User: My target is the UPF0235 protein E3J90_06035 from a Candidatus Lokiarchaeota archaeon, or possibly one domain of it.

Target sequence: MVFFEDSSERTIFLKIRVKTNSKVQKISFNQLTDTWISINVKSKPVKNKANKELIKLLSKKLNIATNQIQIIAGPKNASKTIQIRFYQDISKSKILEKLAN

Starting minibinder, 94 residues: SNNFEDLPPAQRAANTTSYAYLMEKQLRESGIVSNAKVDKLKEARKAFKADPSPKTKKKTRKVLKKLLKIVKKSKGKIAADIQEEIEQLLEYLA

Predicted starting complex, target first:
Amino acid sequence: MVFFEDSSERTIFLKIRVKTNSKVQKISFNQLTDTWISINVKSKPVKNKANKELIKLLSKKLNIATNQIQIIAGPKNASKTIQIRFYQDISKSKILEKLAN
Amino acid sequence: SNNFEDLPPAQRAANTTSYAYLMEKQLRESGIVSNAKVDKLKEARKAFKADPSPKTKKKTRKVLKKLLKIVKKSKGKIAADIQEEIEQLLEYLA
């Protein structure tokens, strides 16, 4: 349950655990067994830098603007909840495919 | 801004309401609590969204505390994660 959808609001929720100081950016998850998406970021564990890198990474992966992405829980915590609002109808399978690639 | 600490109070309340909505979905999917108990959280969250006041905040906190007691009795990774998230949501509603 790493991914929750509110289709009536064109909104998804991602449950993310962030690891800082990584050599490469990486998104890892098994949607069948995991409750959190693991995201490695290069930034040091300074809250603003890691959060900014995370938002930019998701923006690029999903081809959306950064203002569509909100950290709604855990901004200072490695375990974060992200809300993403879309301008168009969304496909859960397409979003998961983009995050996996 | 995407930084929670920099958000206006109204946006912080909106983000907290969205997090409570996610909690409803997680609880309903988990089966740890009855749908009737999840519906009580839904009612409290809707009232808080419509009127983010001390009264609606207190009611939402009361429902979450009752749910937390049930979740703490459940075993497993999903229950442990939900427990942490309810505790964080209670902090946001303090």

Where does the binder sit?

Expert: Its first and fourth helices lie against the target's strands and neighbouring loops, where hydrophobic F4, F13, I72 and A73 mix with charged D6 and K15. All structures and outcomes here are computed, so experiments might show something different.

User: I'll call the best design so far the parent. Round 1 makes N2Y, Y21L and K77Q in the binder. Y21 rests on target D6 and F13, while N2 grazes the area around target I69 and K77 grazes target T35. Claim: variant and parent bind about equally. True or false?

Expert: False; predicted binding is far worse. No reliable pose emerges. Losing the Y21 ring may matter, but the edits can't be separated.

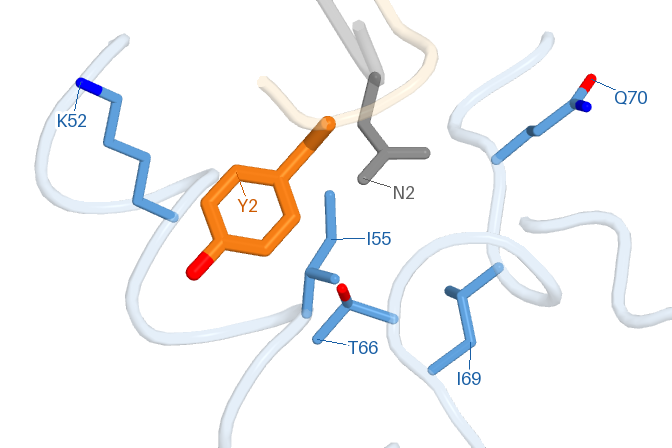
N2Y near target I55, T66, I69 and Q70, with the old side chain gray, the new one orange and target residues blue. Here and below, any dashes link polar atoms that lie close in one sampled model; some don't hold up in repeat predictions, and the text doesn't count them.

User: Round 2 makes Y19T and E29Y. Binder Y19 leans on target A73, and E29 brushes target F4. True or false: binding changes very little.

Expert: False; modelled binding deteriorates sharply, and the binder's placement is uncertain. Threonine may be too short to cover target A73.

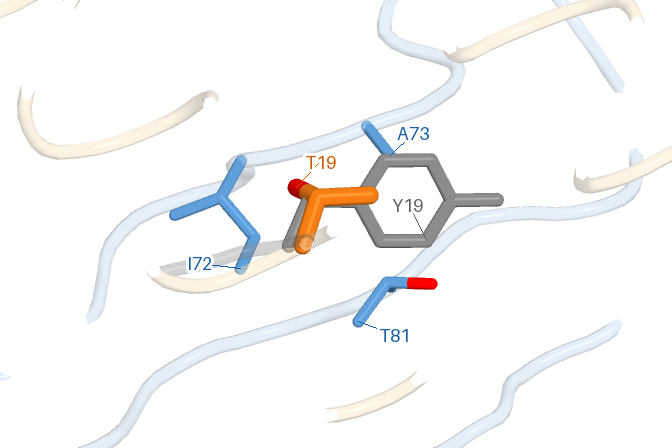
Y19T beside target I72, A73 and T81.

User: Round 3 makes N3S and E84D. Binder N3 has no lasting contact, and E84 just reaches target R17. With only these differences, would binding remain the same?

Expert: No, it is predicted to decrease greatly. There is no dependable pose, and such marginal original contacts don't explain the loss.

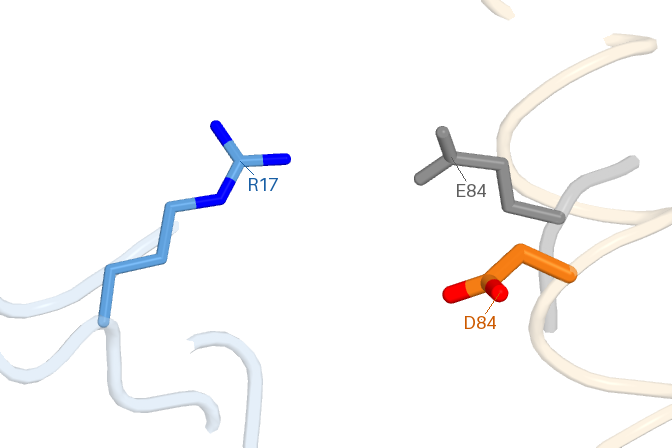
E84D beside target R17.

User: Round 4 makes N15W and E29S. Binder N15 sits against target I72, while E29 skims target F4. What does this do to binding?

Expert: It greatly weakens predicted binding, leaving the pose unresolved. Tryptophan may be too bulky for the space beside target I72.

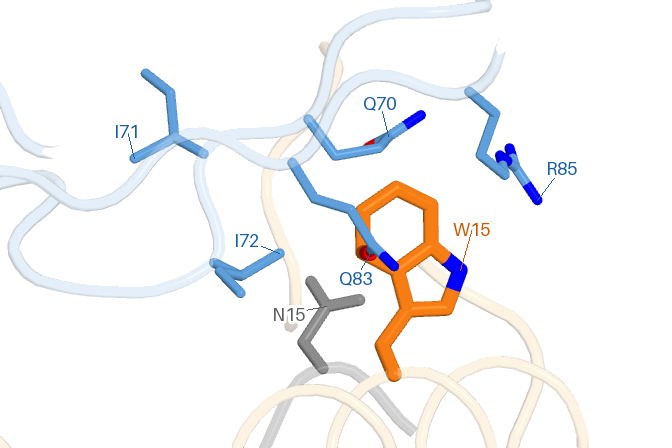
N15W near target Q70, I72 and Q83.

User: Round 5 makes S18Y and K25R. Binder S18 meets target F13, and K25 meets target F4. Would binding be weaker or stronger?

Expert: Much weaker, the prediction says, with no trustworthy placement. A tyrosine replacing a small serine could crowd target F13, though arginine may also contribute.

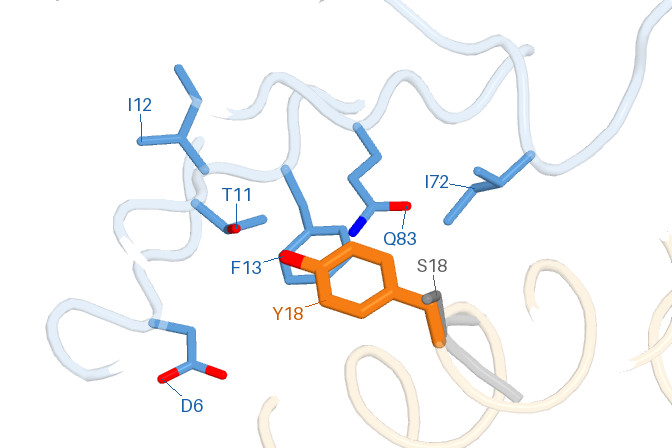
S18Y, laid onto the parent's pose, near target D6, F13 and I72.

User: Round 6 makes L7R, Y21H and Q88N. Binder Y21 lies on target D6 and F13; L7 grazes target Q70, and Q88 grazes target A73, G74 and N77. I'm deciding whether to order it. Better or worse?

Expert: Worse; computed binding drops steeply, and the new contacts are unclear. Y21 is again replaced, which suggests, without proving, that its contacts help this parent.

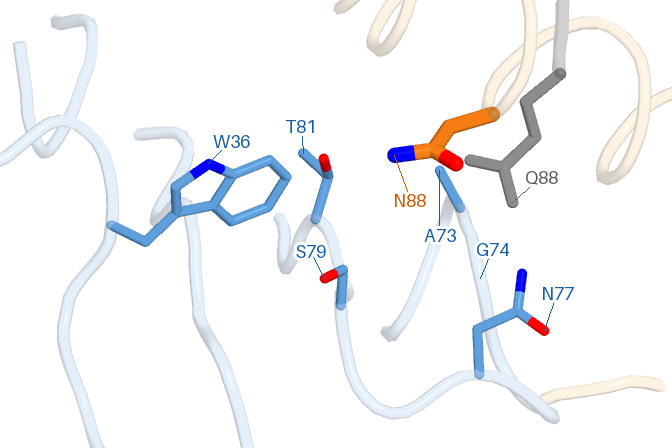
Q88N near target A73, G74 and N77.

User: Round 7 makes K25N, E29N and A36S. Binder K25 rests on target F4, E29 brushes it, and A36 has no stable contact. Claim: this binds about as well as the parent. True or false?

Expert: False; it is expected to bind worse. The pose is uncertain, but asparagine may lack the reach of lysine's hydrocarbon stem.

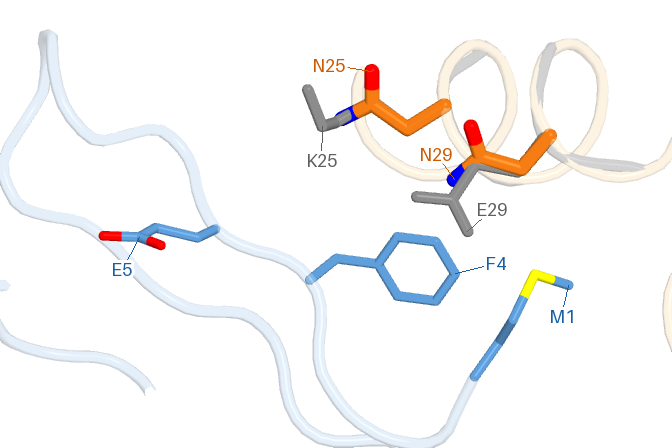
K25N and E29N, laid onto the parent's pose, near target M1, F4 and E5.

User: Round 8 makes N2S and E85D. Binder N2 only skims the target, whereas E85 forms a salt bridge with target K15 and leans on W36. True or false: binding changes very little.

Expert: False; predicted binding deteriorates, without a clear pose. Aspartate keeps the charge with less reach, but either edit could be responsible.

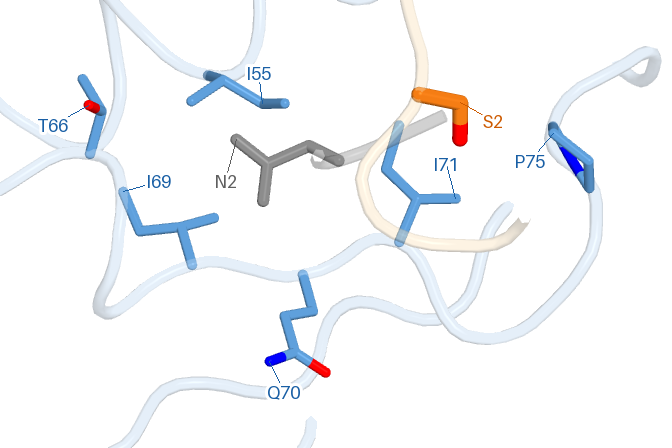
N2S near target I55, T66, I69 and Q70.

User: Round 9 makes F4D, E5D and T17I. The binder's F4 grazes target I72, while its E5 and T17 make no persistent contact. Would binding remain the same?

Expert: No, it is predicted to decrease. The variant can't be placed reliably, and the sparse original contacts offer no explanation.

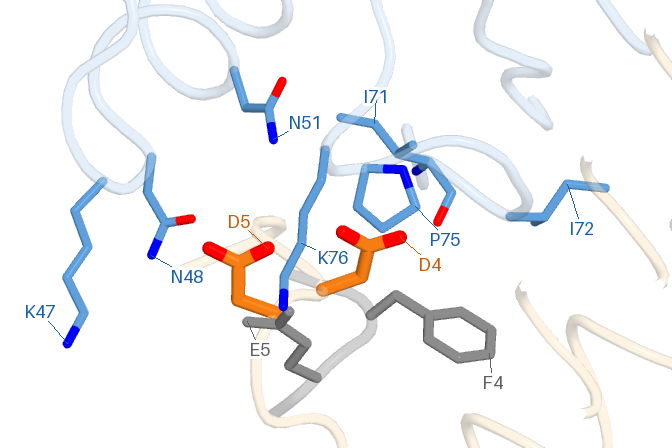
F4D and E5D near target I72, P75 and K76.

User: Round 10 makes N2L and E85F. Binder N2 lightly touches the patch around target I69, and E85 engages target K15 and W36. What happens to binding?

Expert: Modelled binding weakens greatly, with no settled pose. Phenylalanine cannot form a salt bridge with target K15, a plausible cost. The starting design remains the parent.

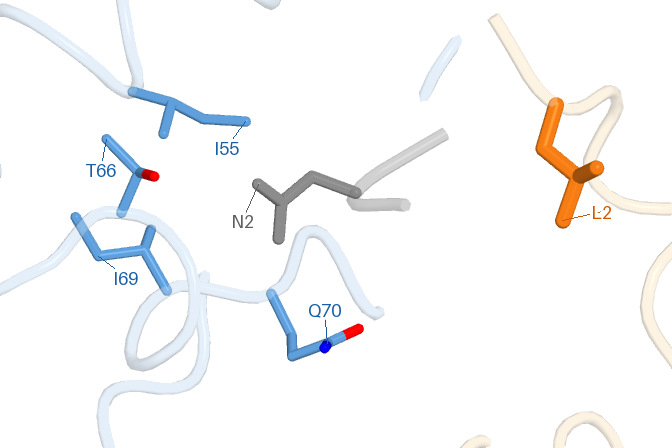
N2L, laid onto the parent's pose, near target I55, T66, I69 and Q70.

User: Round 11 makes K25L and E85D. Binder K25 lies against target F4, and E85 against target K15 and W36. Would binding be weaker or stronger?

Expert: Much stronger, by prediction, so both edits enter the parent. The pose shifts: binder L25 meets target F3, D85 keeps the salt bridge to target K15, and Q88 gains a hydrogen bond to target N77. Leucine plausibly suits this aromatic patch better than a charged lysine. E85D also appears in round 8's losing variant, which points toward K25L, although neither is tested alone.

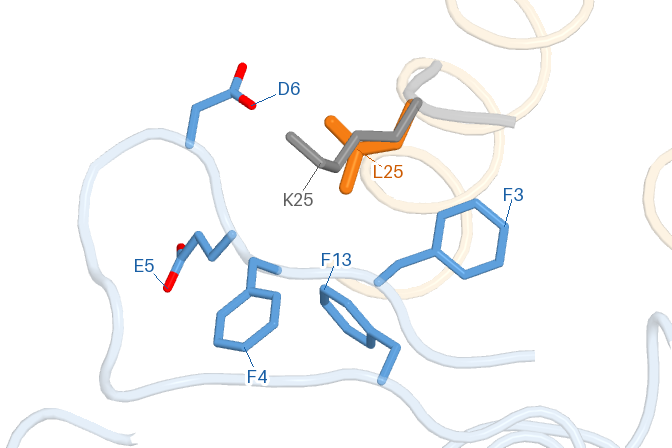
K25L near target F3, F4 and F13.

User: Round 12 makes E5M and Y19E. In the new parent, binder E5 forms a salt bridge with target K76, and Y19 covers target A73. Before I order it, does it bind better or worse?

Expert: Worse; predicted binding drops a long way. Binder M5 has no stable contact. E19 touches target A73, bridges to K15 and hydrogen-bonds to T81, but binder Y21 and Q26 lose their hydrogen bonds to target D6 and K15, respectively. The new polar contacts probably fail to repay those losses and the missing ring.

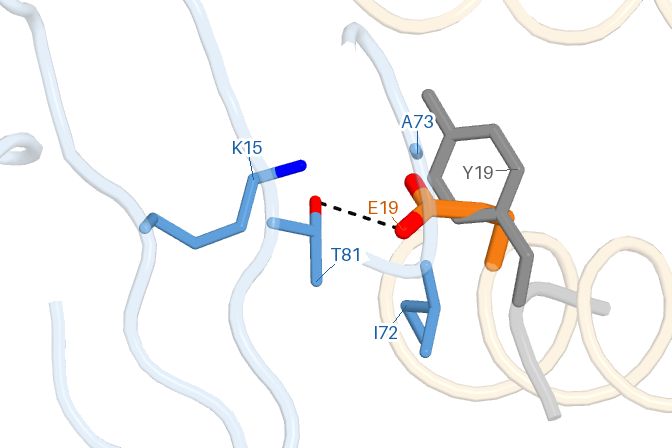
Y19E near target K15, A73 and T81.

User: Round 13 makes E5Y and D85E. Binder E5 pairs with target K76, and D85 with target K15. Claim: variant and parent bind about equally. True or false?

Expert: False; the variant is computed to bind worse. Binder E85 keeps its salt bridge and regains target W36, but Y5 finds no steady partner. Binder Y21 loses its hydrogen bond to target D6 and its contact with F13, while binder K77 approaches the like-charged target R17. That repulsion and the lost bridge to target K76 may both hurt.

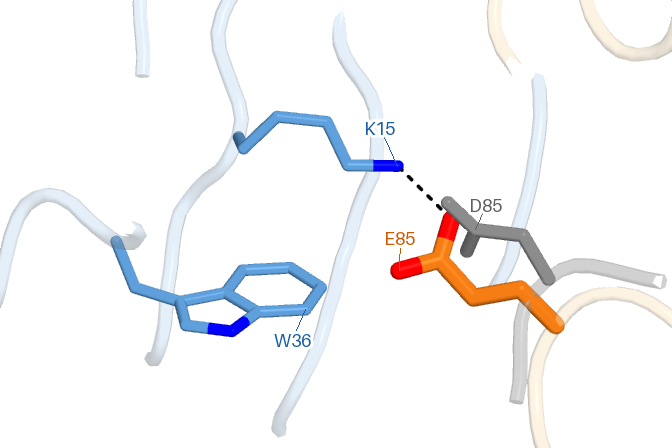
D85E beside target K15 and W36.

User: Round 14 makes N3M and S18M. Binder N3 brushes target P75 and K76, and S18 sits on target F13. True or false: binding changes very little.

Expert: False; predicted binding deteriorates severely. Binder M3 loses touch, while M18 reaches target F13 and I72. The pose shifts, adding contacts at target M1 and F4, but binder Y21 loses target E5, F13 and its hydrogen bond to the D6 backbone. Together with S18Y, this suggests that position 18 has little room.

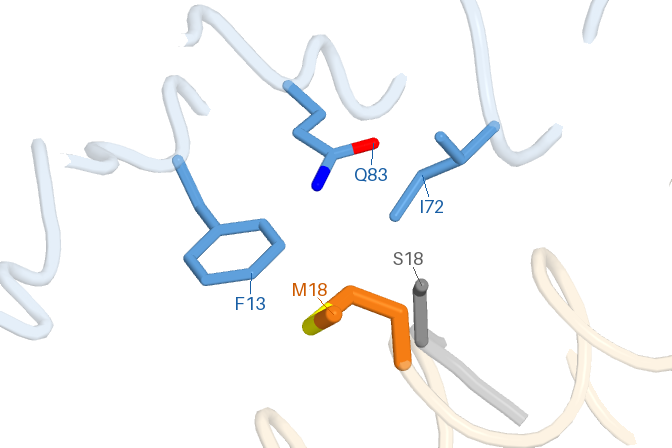
S18M near target F13, I72 and Q83.

User: Round 15 makes N3P, Y21K and L22F. Binder N3 grazes target P75 and K76. Y21 contacts target E5, D6 and F13, hydrogen-bonding to D6, and L22 rests on target F3 and F13. Would binding remain the same?

Expert: No, it is predicted to increase, and this variant becomes the parent. Binder P3 settles against target P75 and K76, K21 forms a salt bridge with target D6, and F22 spreads over target F4, F13, K15 and T81. The binder's F4 gains target I72 and P75, and its S18 also reaches I72. In exchange, binder L25 and Q26 leave target F3, and D81 loses its bridge to target R17.

The ring at 22 may replace the aromatic contact given up at 21, while proline may steady the loop. No single edit can take the credit.

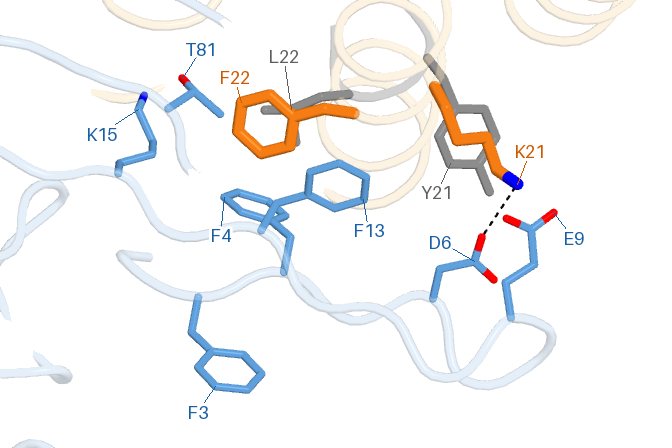
L22F and Y21K near target F4, D6, F13, K15 and T81.

User: Round 16 makes F4D and E29Y. Binder F4 now lies on target I72 and P75, and E29 on target M1. What does this do to binding?

Expert: Nothing notable; modelled binding holds steady, and the parent stays. Binder D4 only grazes target P75, while Y29 covers target M1 and F4, and Y19 gains target T81. Binder P3 loses target K76, and D81 loses a salt bridge to target K15. Gains and losses may simply cancel.

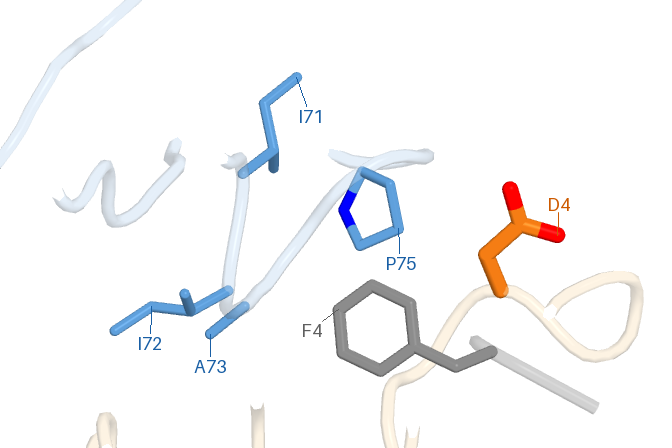
F4D near target I72 and P75.

User: Round 17 makes K21E and D85N. Binder K21 pairs with target D6, and D85 now only brushes target K15. If I order this one, should I expect better or worse binding?

Expert: Far worse, according to the prediction, and no convincing pose appears. Glutamate at 21 would probably repel target D6, though removing the charge at 85 may contribute.

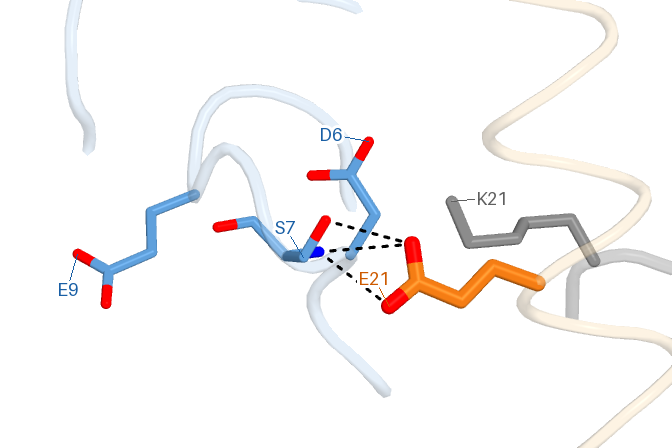
K21E near target D6, S7 and E9.

User: Which design comes out best overall?

Expert: The round 15 design, which carries N3P, Y21K, L22F, K25L and E85D. It is predicted to bind far better than the start, with a confidently modelled interface.

Final sequence: SNPFEDLPPAQRAANTTSYAKFMELQLRESGIVSNAKVDKLKEARKAFKADPSPKTKKKTRKVLKKLLKIVKKSKGKIAADIQEDIEQLLEYLA

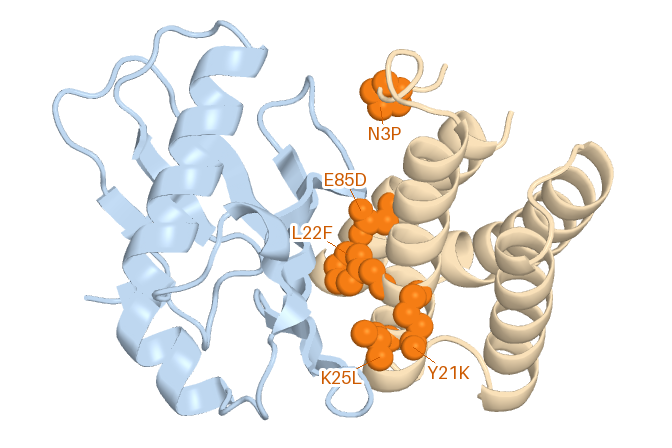
The final complex, with the target pale blue, the binder pale orange and side chains that differ from the start as orange spheres.

User: What does this target want from a binder?

Expert: The predictions favor a largely hydrophobic face on the binder's first helix: aromatic F22 over target F4 and F13, nonpolar L25 on target F13, aromatic Y19 on target A73, and small S18 against target I72, hydrogen-bonded to Q83. In the binder's opening loop, P3 and F4 cover the area around target P75, although F4 can go when E29Y comes with the change.

Around that core they favor complementary polar groups: positive K21 opposite target D6, and acidic D81 and D85 near target K15. Binder Q88 hydrogen-bonds to target N77, while Y92 rests on target A73 and hydrogen-bonds to the G74 backbone.

They disfavor variants with bulky residues at binder positions 15 or 18, no ring at 19, a negative charge at 21, or no acid at 85. Since every round combines edits, these preferences remain inferences.